Mutations in a nanobody modelled against a Paenibacillus DZANK-type protein

The starting design was a 124-residue nanobody (VHH), modelled with CDR2 and CDR3 against a strand and neighbouring loops of a DZANK-type domain-containing protein from Paenibacillus. All structures and binding effects described here came from calculation, and none from experiment.

Target, possibly one domain of the protein: MSDKKKEKLVCVRCGFVTDDSDNYCIDCGAPLKNKCTKKASPLHGGCSKLNKPEAKYCAACGEKTTFHVWGLL

Starting design: QVQLQESGGGLVQAGGSLRLSCAASGRTDSIDRYGWFRQAPGKEREFVAAIAWRSGNAYDADSVKGRFAISRDNAKNTVYLQMNSLKPEDTAVYYCAAQSRIATTLRLSDFDYWGQGTQVTVSS

Structure prediction before any mutation:
């Protein structure tokens, strides 16, 4: 099969479907990916782990996830 | 805890139309999205269309775009698939499916509940 499987992302807020290259829903503005929100600081590195859509806290570092911060859970 | 019941399948001539229905019952208040999938003999089950329950946003696979339309009736907890301009290649068992959890994809594994399927046969 020469065609690669094209992954579609679904906005958890409005249900708009788009390609996996977008970071925010072009219909409603919500984030499409549930990344960790831990920011880098002089004392430690940040975290950008992509978490499961249902995760309230990052599996790697325990900080709130993007979906949690946006109230999407 | 959610049951899905498909109906409306049958035998139809190429170029014809059918409307499939999927009635949902049980604990449906947590369903985020309904979808239709299909499986032809010897092929893997494939995505056809999905609808976000609360917003009504619909999405159709490229292979059926312009010919099929998914819709919903909130009061009846029912999802429809209107199939127009049917071709022999649309012959398949059609399955209704539901996502009862937050998901970011339309993969088969992201749908929690499935109906038993309804046969659609399109003769040439």
């Amino acid at each position: 099969m020469s065609d690669k499987k094209k992954e579609k992302l679904v906005c958890v807020r409005c249900g708009f479907v788009t390609d996996d290259s977008d970071n925010y829903c072009i219909d409603c503005g919500a984030p499409l990916k549930n990344k960790c929100t831990k920011k880098a600081s002089p004392l430690h590195g940040g975290c950008s782990k992509l978490n499961k859509p249902e995760a309230k806290y990052c599996a790697a570092c325990g900080e709130k996830t993007t979906f949690h911060v946006w109230g999407l859970l | 805890q959610v049951q899905l019941q498909e109906s409306g399948g049958g035998l139809v001539q190429a170029g014809g139309s059918l409307r499939l229905s999927c009635a949902a019952s049980g604990r449906t208040d947590s369903i985020d999205r309904y979808g239709w999938f299909r499986q032809a003999p010897g092929k893997e089950r494939e995505f056809v269309a999905a609808i976000a329950w609360r917003s009504g946003n619909a999405y159709d696979a490229d292979s059926v775009k312009g010919r099929f339309a998914i819709s919903r009736d909130n009061a009846k907890n029912t999802v429809y698939l209107q199939m127009n301009s049917l071709k022999p290649e649309d012959t398949a068992v059609y399955y209704c499916a539901a996502q009862s959890r937050i998901a970011t994809t339309l993969r088969l594994s992201d749908f929690d509940y499935w109906g038993q399927g309804t046969q659609v046969t399109v003769s040439s």

Residues were numbered sequentially along each chain, without an antibody numbering scheme. In CDR3, T104 formed a backbone-to-backbone hydrogen bond with target V10 and packed against target P53 and F67. Binder I102 lay against target V12, P53 and L73, and binder L106 against target V10 and V17. Binder R101 and R107 formed salt bridges with target E54 and E7, respectively, and binder T105 also touched E7.

In CDR2, S55 and N57 hydrogen-bonded to the backbone of target C14, while Y59 rested on target K8 and V17. R33 of CDR1 met target V10. Every mutation was made in the binder, and each trial was compared with the baseline, the best design up to that point.

Trial 1 combined R101Y and T104E and came out far behind in the prediction. The variant could not be placed reliably on the target. Tyrosine could not reproduce the salt bridge to target E54, and glutamate brought a charge to a position facing nonpolar target P53 and F67. Either may have been costly.

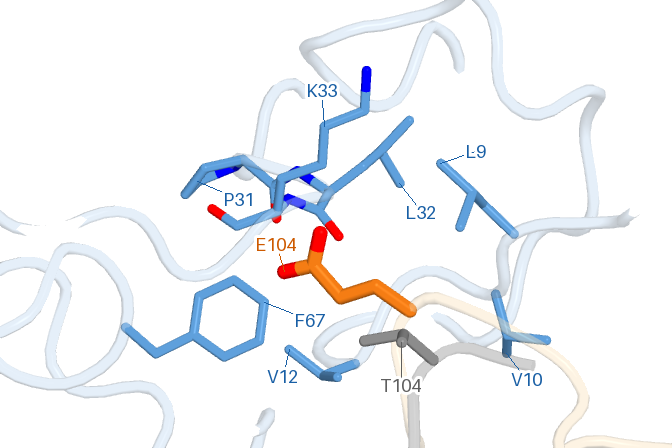
T104E near target V10 and F67, with the variant laid onto the earlier pose (old side chain gray, new orange, target residues blue). These views use one predicted model apiece and draw its polar contacts as dashes; the description keeps to bonds found in a majority of the models.

In trial 2, A103G and R107N came out behind in the prediction, with no dependable pose. Binder A103 had only grazed target V10, V12 and P53, but glycine may have loosened CDR3. Neutral asparagine also gave up the charge that had paired with target E7.

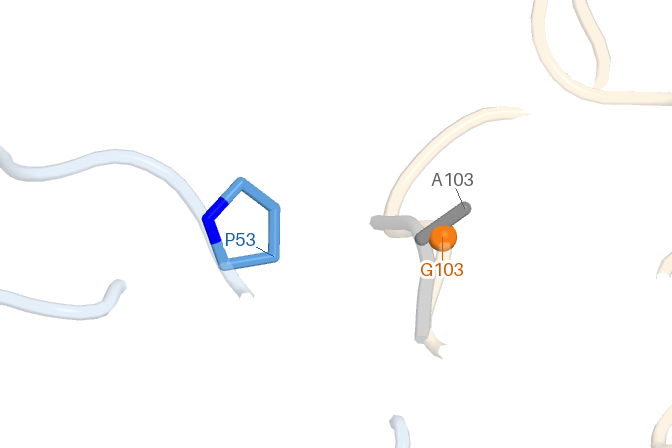
A103G beside target P53.

Y59N, T104R and L106F, tested in trial 3, came out far behind in the prediction and left the binding mode uncertain. Asparagine offered less surface than tyrosine to target K8 and V17. Arginine put a long, charged chain at a position facing target P53 and F67, and phenylalanine may have crowded target V10 and V17.

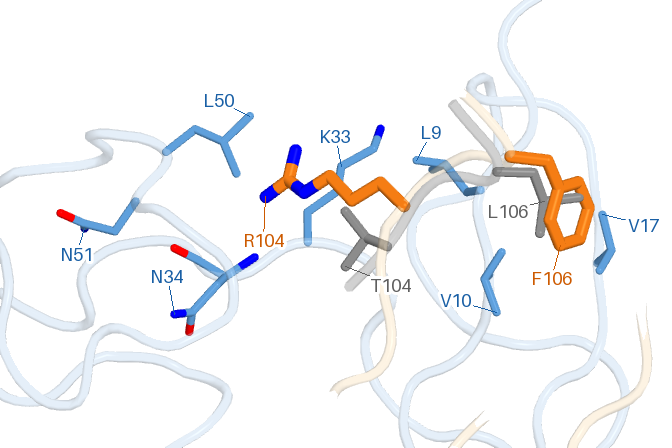
T104R and L106F near target V10, V17 and K33, with the variant superposed on the earlier pose.

Trial 4 introduced R33Q, T104Y and T105F, which came out ahead in the prediction and formed the new baseline. Binder Y104 kept the backbone bond to target V10 and the packing on P53 and F67. It also reached target L9, K33 and L50 and hydrogen-bonded to the backbone of target N34 and N51, as would suit a ring with a polar tip. Binder F105 spread across target E7, K8 and L9, whereas binder Q33 only brushed target V10 and G15.

Elsewhere, binder N57 gained packing on target F16 and a hydrogen bond to target D27, binder I102 reached target E54, and binder L106 lost target V17. The broader aromatic contacts were a plausible source of the gain, although no mutation was tested alone.

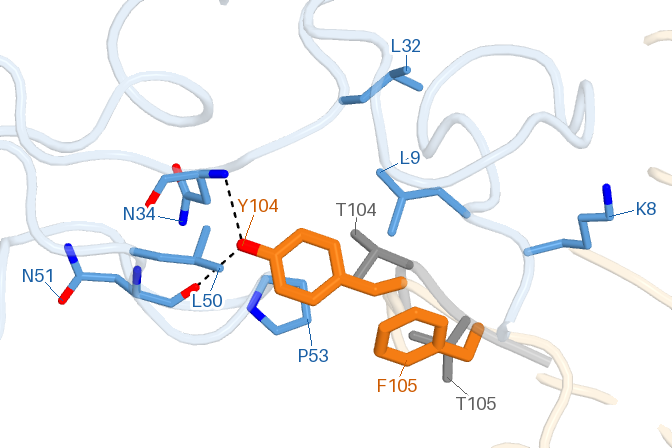
T104Y and T105F among target K8, L9, N34, L50, N51 and P53.

With N57L and I102V, trial 5 came out far behind in the prediction. No reliable complex emerged. Leucine lacked the polar group that asparagine had offered to target C14 and D27. Valine shortened the side chain lying against target V12, P53, E54 and F67, though size alone need not have been the problem.

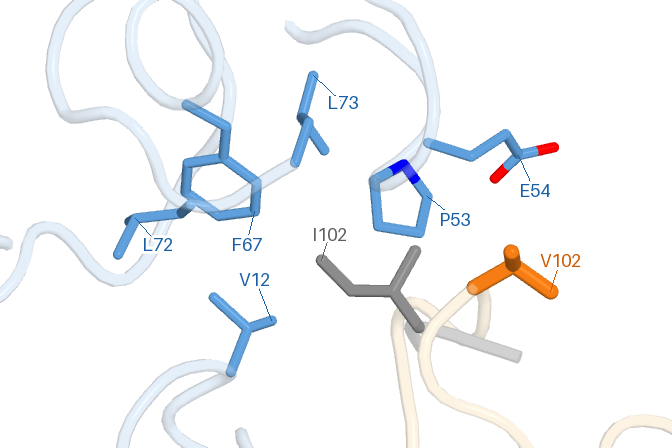
I102V near target V12, P53, E54 and F67, with the variant set onto the earlier pose.

Trial 6 made N57M, Y59L and F105N and came out far behind in the prediction, without a settled pose. Methionine was a poor hydrogen-bonding partner for target D27. The other mutations removed rings that had covered target V17 and target E7 to L9, so both polar contacts and packing may have suffered.

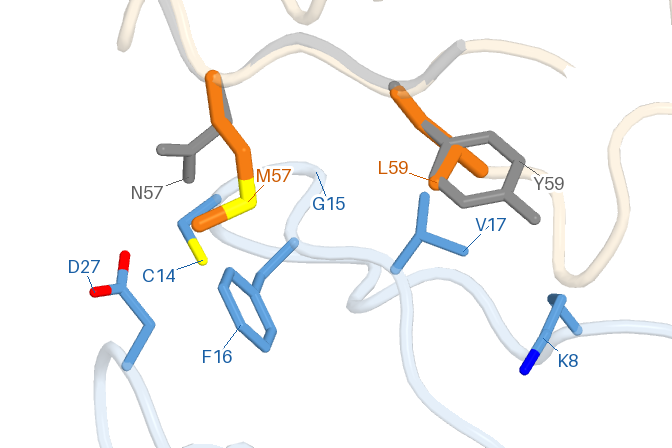
N57M and Y59L near target C14, F16, V17 and D27, with the variant overlaid on the earlier pose.

The F105W, L106I and R107N variant of trial 7 came out far behind in the prediction, and its placement was uncertain. Tryptophan may have been too bulky along target E7 to L9, and isoleucine changed the branching against target V10. As in trial 2, asparagine removed the charge facing target E7.

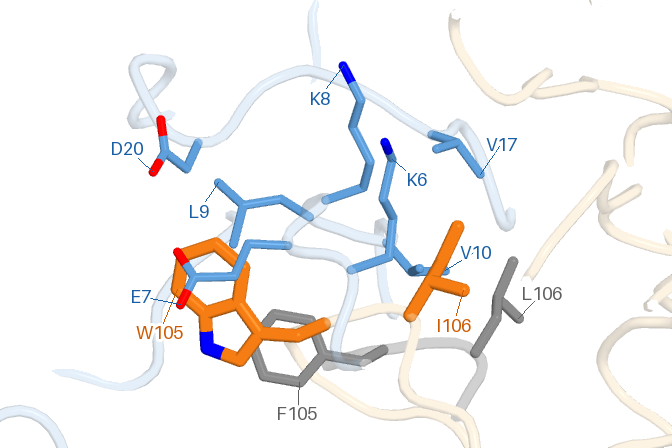
F105W and L106I beside target E7, K8, L9 and V10.

In trial 8, S55T, L106I and R107K came out behind in the prediction. Binder T55 still packed on target C14 and bonded to its backbone, and binder I106 still met target V10. Binder K107 kept the salt bridge to target E7 but lost the packing that arginine had supplied.

New contacts joined binder A52 to target G15, binder R54 to the backbone of target R13, and binder Y104 to target N34. With so much retained or gained, the contacts did not readily explain the setback.

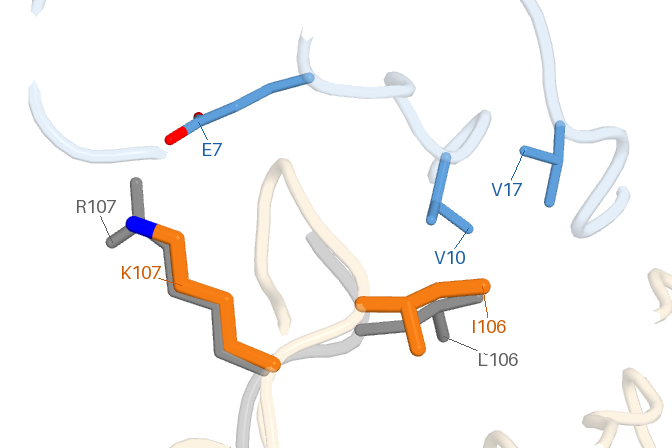
L106I and R107K with target E7, V10 and V17.

Trial 9 paired S55L with Y104L and came out far behind in the prediction, yielding no trustworthy pose. Both mutations removed a hydroxyl, one beside target C14 and the other near target N34 and N51. Leucine could preserve some nonpolar packing at binder position 104, but probably not the reach of tyrosine.

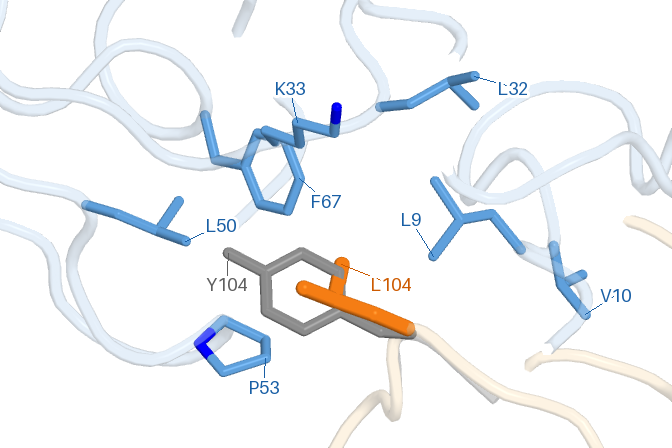
Y104L among target L9, K33, L50, P53 and F67.

Y59R and Y104D came out far behind in the prediction in trial 10. The interface was left unresolved. Charged groups replaced the rings that had lain on target V17 and among target L9, L50, P53 and F67, where shielding a charge from water would probably be unfavorable.

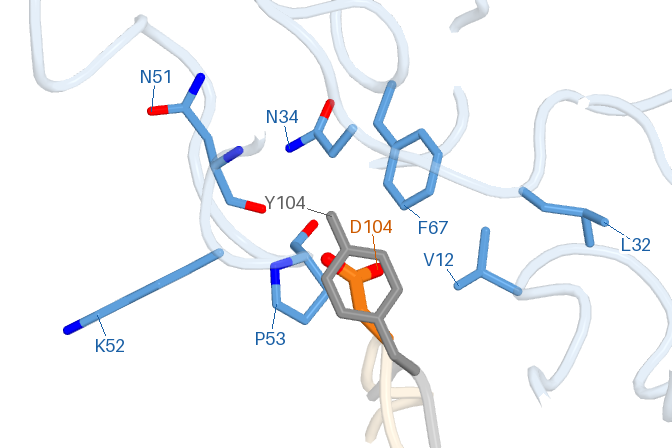
Y104D near target N34, N51, P53 and F67, with the variant placed on the earlier pose.

For trial 11, A52E and Y104Q came out far behind in the prediction, with no clear docking position. Binder A52 had lightly touched target C14 and G15, where there may have been little room for glutamate. Glutamine could form hydrogen bonds but lacked tyrosine's broad packing face.

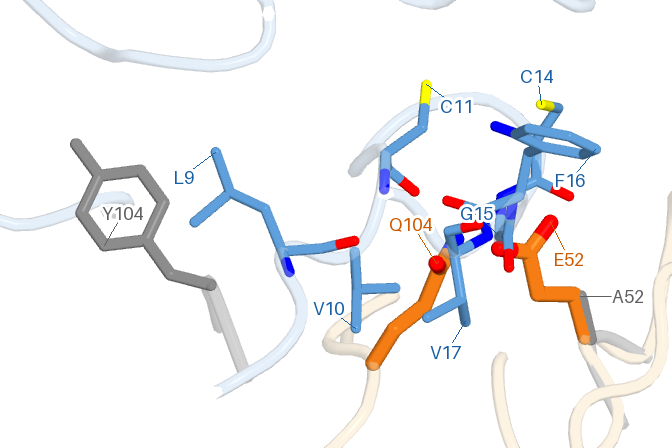
Y104Q and A52E near target V10, C14 and G15, with the variant superposed on the earlier pose.

Trial 12 exchanged the neighbouring aromatics through Y104F and F105Y and came out far behind in the prediction. Although both rings remained, no reliable pose was found. The hydroxyl suited to the backbone of target N34 and N51 was gone, and another appeared at the position facing target E7 to L9. This suggested that its location mattered.

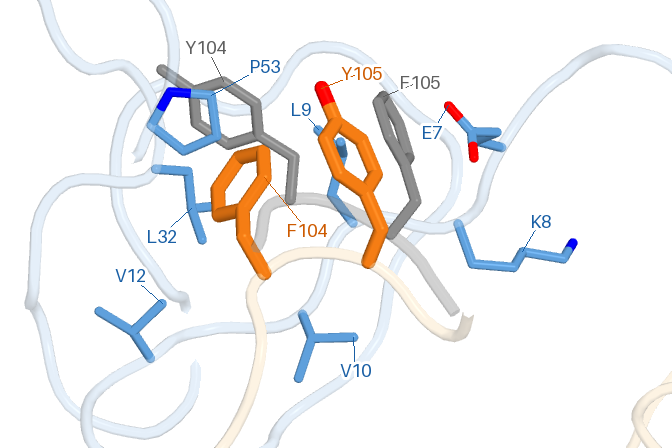
Y104F and F105Y with target E7, K8, L9, V10 and P53.

In trial 13, Q99R and I102P came out ahead in the prediction and were carried into the baseline. Binder R99 just reached target V10, where glutamine had made no persistent contact. Binder P102 kept the packing on target V12, P53 and E54 but not F67, and binder F105 lost target K8. The contacts did not explain the gain; proline may have stiffened CDR3 in a suitable shape.

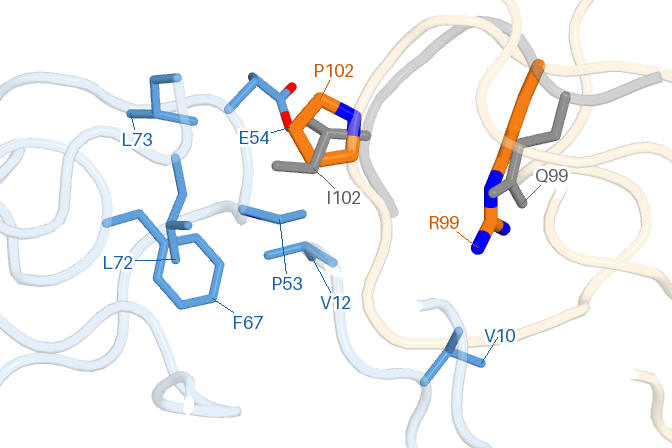
I102P and Q99R near target V10, V12, P53 and E54.

Trial 14, carrying Y104F and L106R, came out far behind in the prediction and could not be positioned with confidence. The tyrosine hydroxyl near target N34 and N51 was again missing. Arginine also replaced leucine against nonpolar target V10, giving a second possible cause.

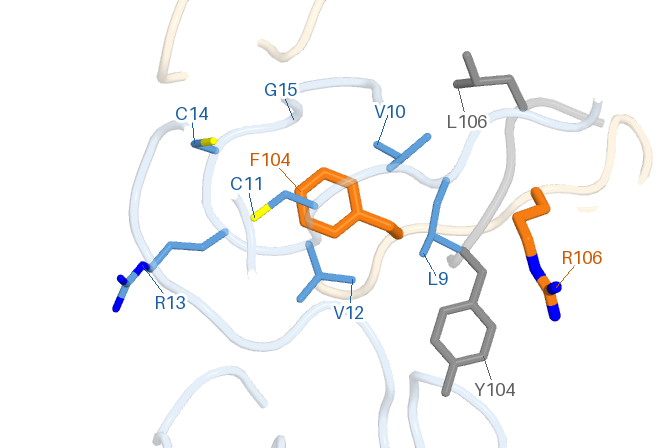
Y104F and L106R near target L9, V10 and V12, with the variant laid onto the earlier pose.

R99Q and Y104N came out far behind in the prediction in trial 15, leaving the pose undetermined. Glutamine at binder position 99 had been tolerated in earlier baselines and cost only a faint contact with target V10. The likelier cause was therefore asparagine, probably too small to span target L9, L50 and F67.

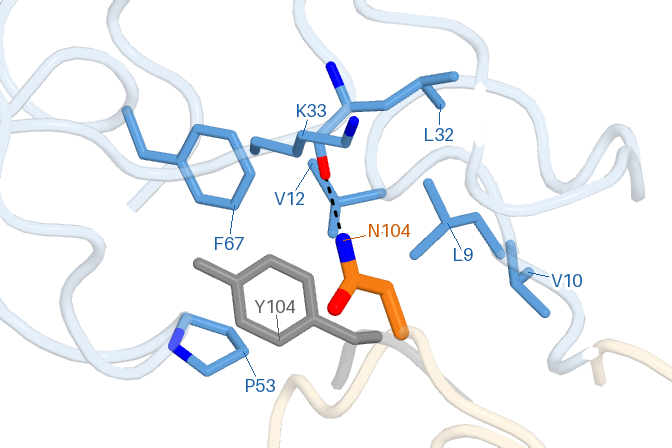
Y104N among target L9, V10, K33, P53 and F67.

Trial 16 applied Y104S and R107S and came out far behind in the prediction. No convincing complex formed. Serine kept a hydroxyl at binder position 104 but offered less packing surface to target P53 and F67 than either tyrosine or the original threonine. The second serine could not form a salt bridge with target E7.

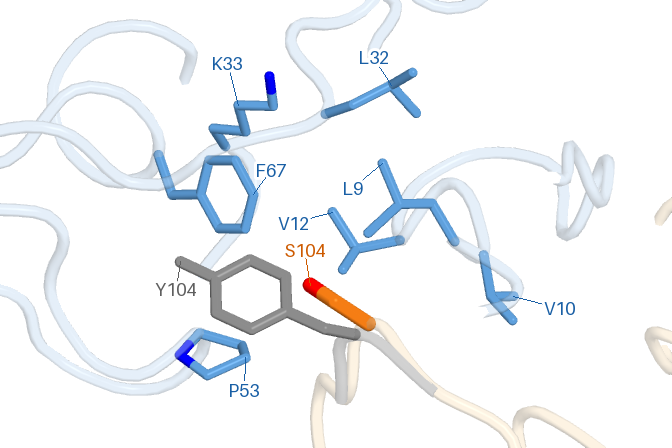
Y104S near target L9, V10, P53 and F67.

The A103I and Y104Q pair of trial 17 came out far behind in the prediction, with an uncertain interface. Isoleucine added branched bulk where alanine had skimmed target V10, V12 and P53, possibly crowding the loop. Glutamine again removed the ring that had packed between target L9 and F67.

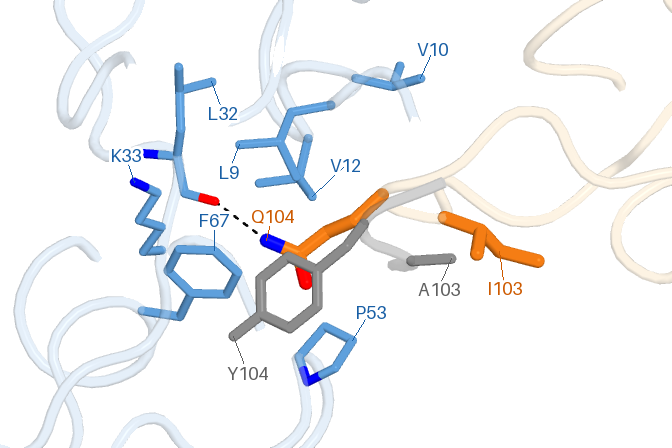
Y104Q and A103I beside target V10, V12, P53 and F67.

In trial 18, N57D, A103L and F105I came out far behind in the prediction and gave no reliable placement. Aspartate may have repelled target D27, the former hydrogen-bonding partner of that position. Leucine enlarged the side chain near target V12 and P53, while isoleucine removed the flat surface against target E7 and L9.

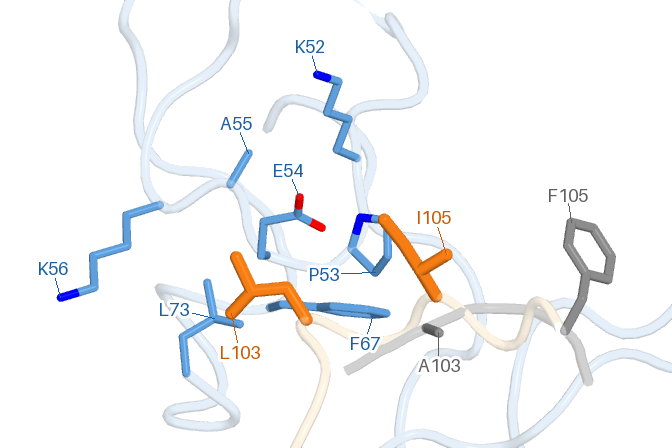
F105I and A103L with target K52, P53, E54 and F67, with the variant overlaid on the earlier pose.

Trial 19 introduced D32N and N57H, which came out ahead in the prediction and were retained. Binder position 32, in CDR1, made no lasting target contact before or after. Binder H57 gave up the hydrogen bond to the backbone of target C14, kept the one to target D27, and packed across target C14, G15 and F16. A polar ring plausibly suited this patch, although removing the charge at binder position 32 may also have contributed.

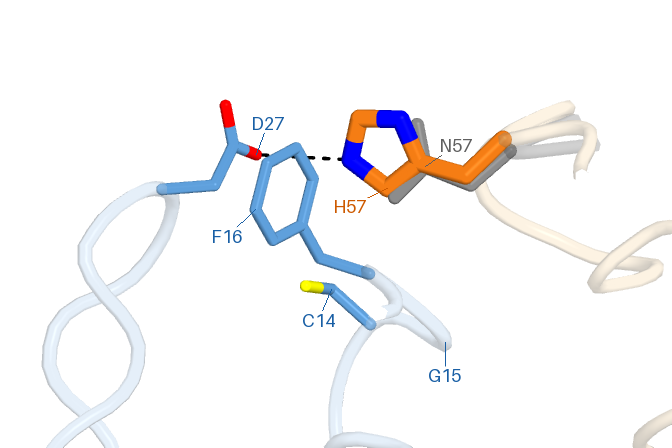
N57H with target C14, G15, F16 and D27.

This variant was the best overall and came out far ahead of the starting design in the prediction, with a confidently modelled interface. It carried D32N, R33Q, N57H, Q99R, I102P, T104Y and T105F.

Final design: QVQLQESGGGLVQAGGSLRLSCAASGRTDSINQYGWFRQAPGKEREFVAAIAWRSGHAYDADSVKGRFAISRDNAKNTVYLQMNSLKPEDTAVYYCAARSRPAYFLRLSDFDYWGQGTQVTVSS

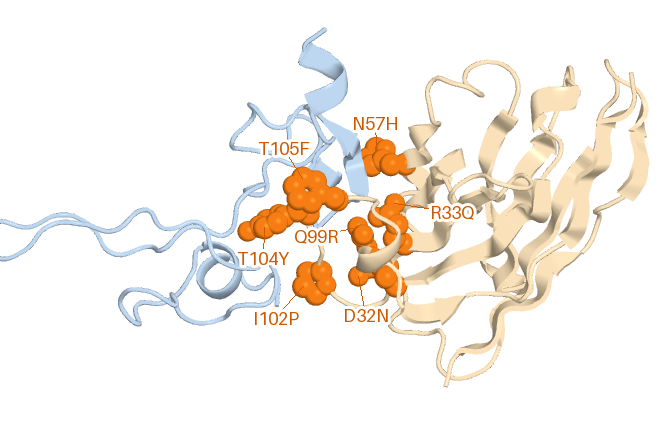
The whole final complex, with the target pale blue, the binder pale orange and side chains differing from the start shown as orange spheres.

The predictions favored an interface centred on binder Y104, with its backbone paired to target V10, its ring among target L9, K33, L50, K52, P53 and F67, and hydrogen bonds to the backbone of target N34 and N51. Around it in CDR3, they favored phenylalanine at 105 along target E7 to L9, leucine at 106 on target V10, arginine at 107 against target E7, and compact proline at 102 on target V12, P53 and E54. In CDR2, they favored histidine at 57 for packing and bonding to target D27, serine at 55 for the backbone of target C14, alanine at 52 against target G15, and tyrosine at 59 over target V17.

The predictions argued against replacing binder Y104, even with phenylalanine, placing a nonpolar or acidic side chain at binder position 57, enlarging binder A52 or A103, or removing the positive charge facing target E7. Because every trial combined mutations, these preferences were inferred from recurring patterns and modelled contacts, and were weakest at positions changed only once.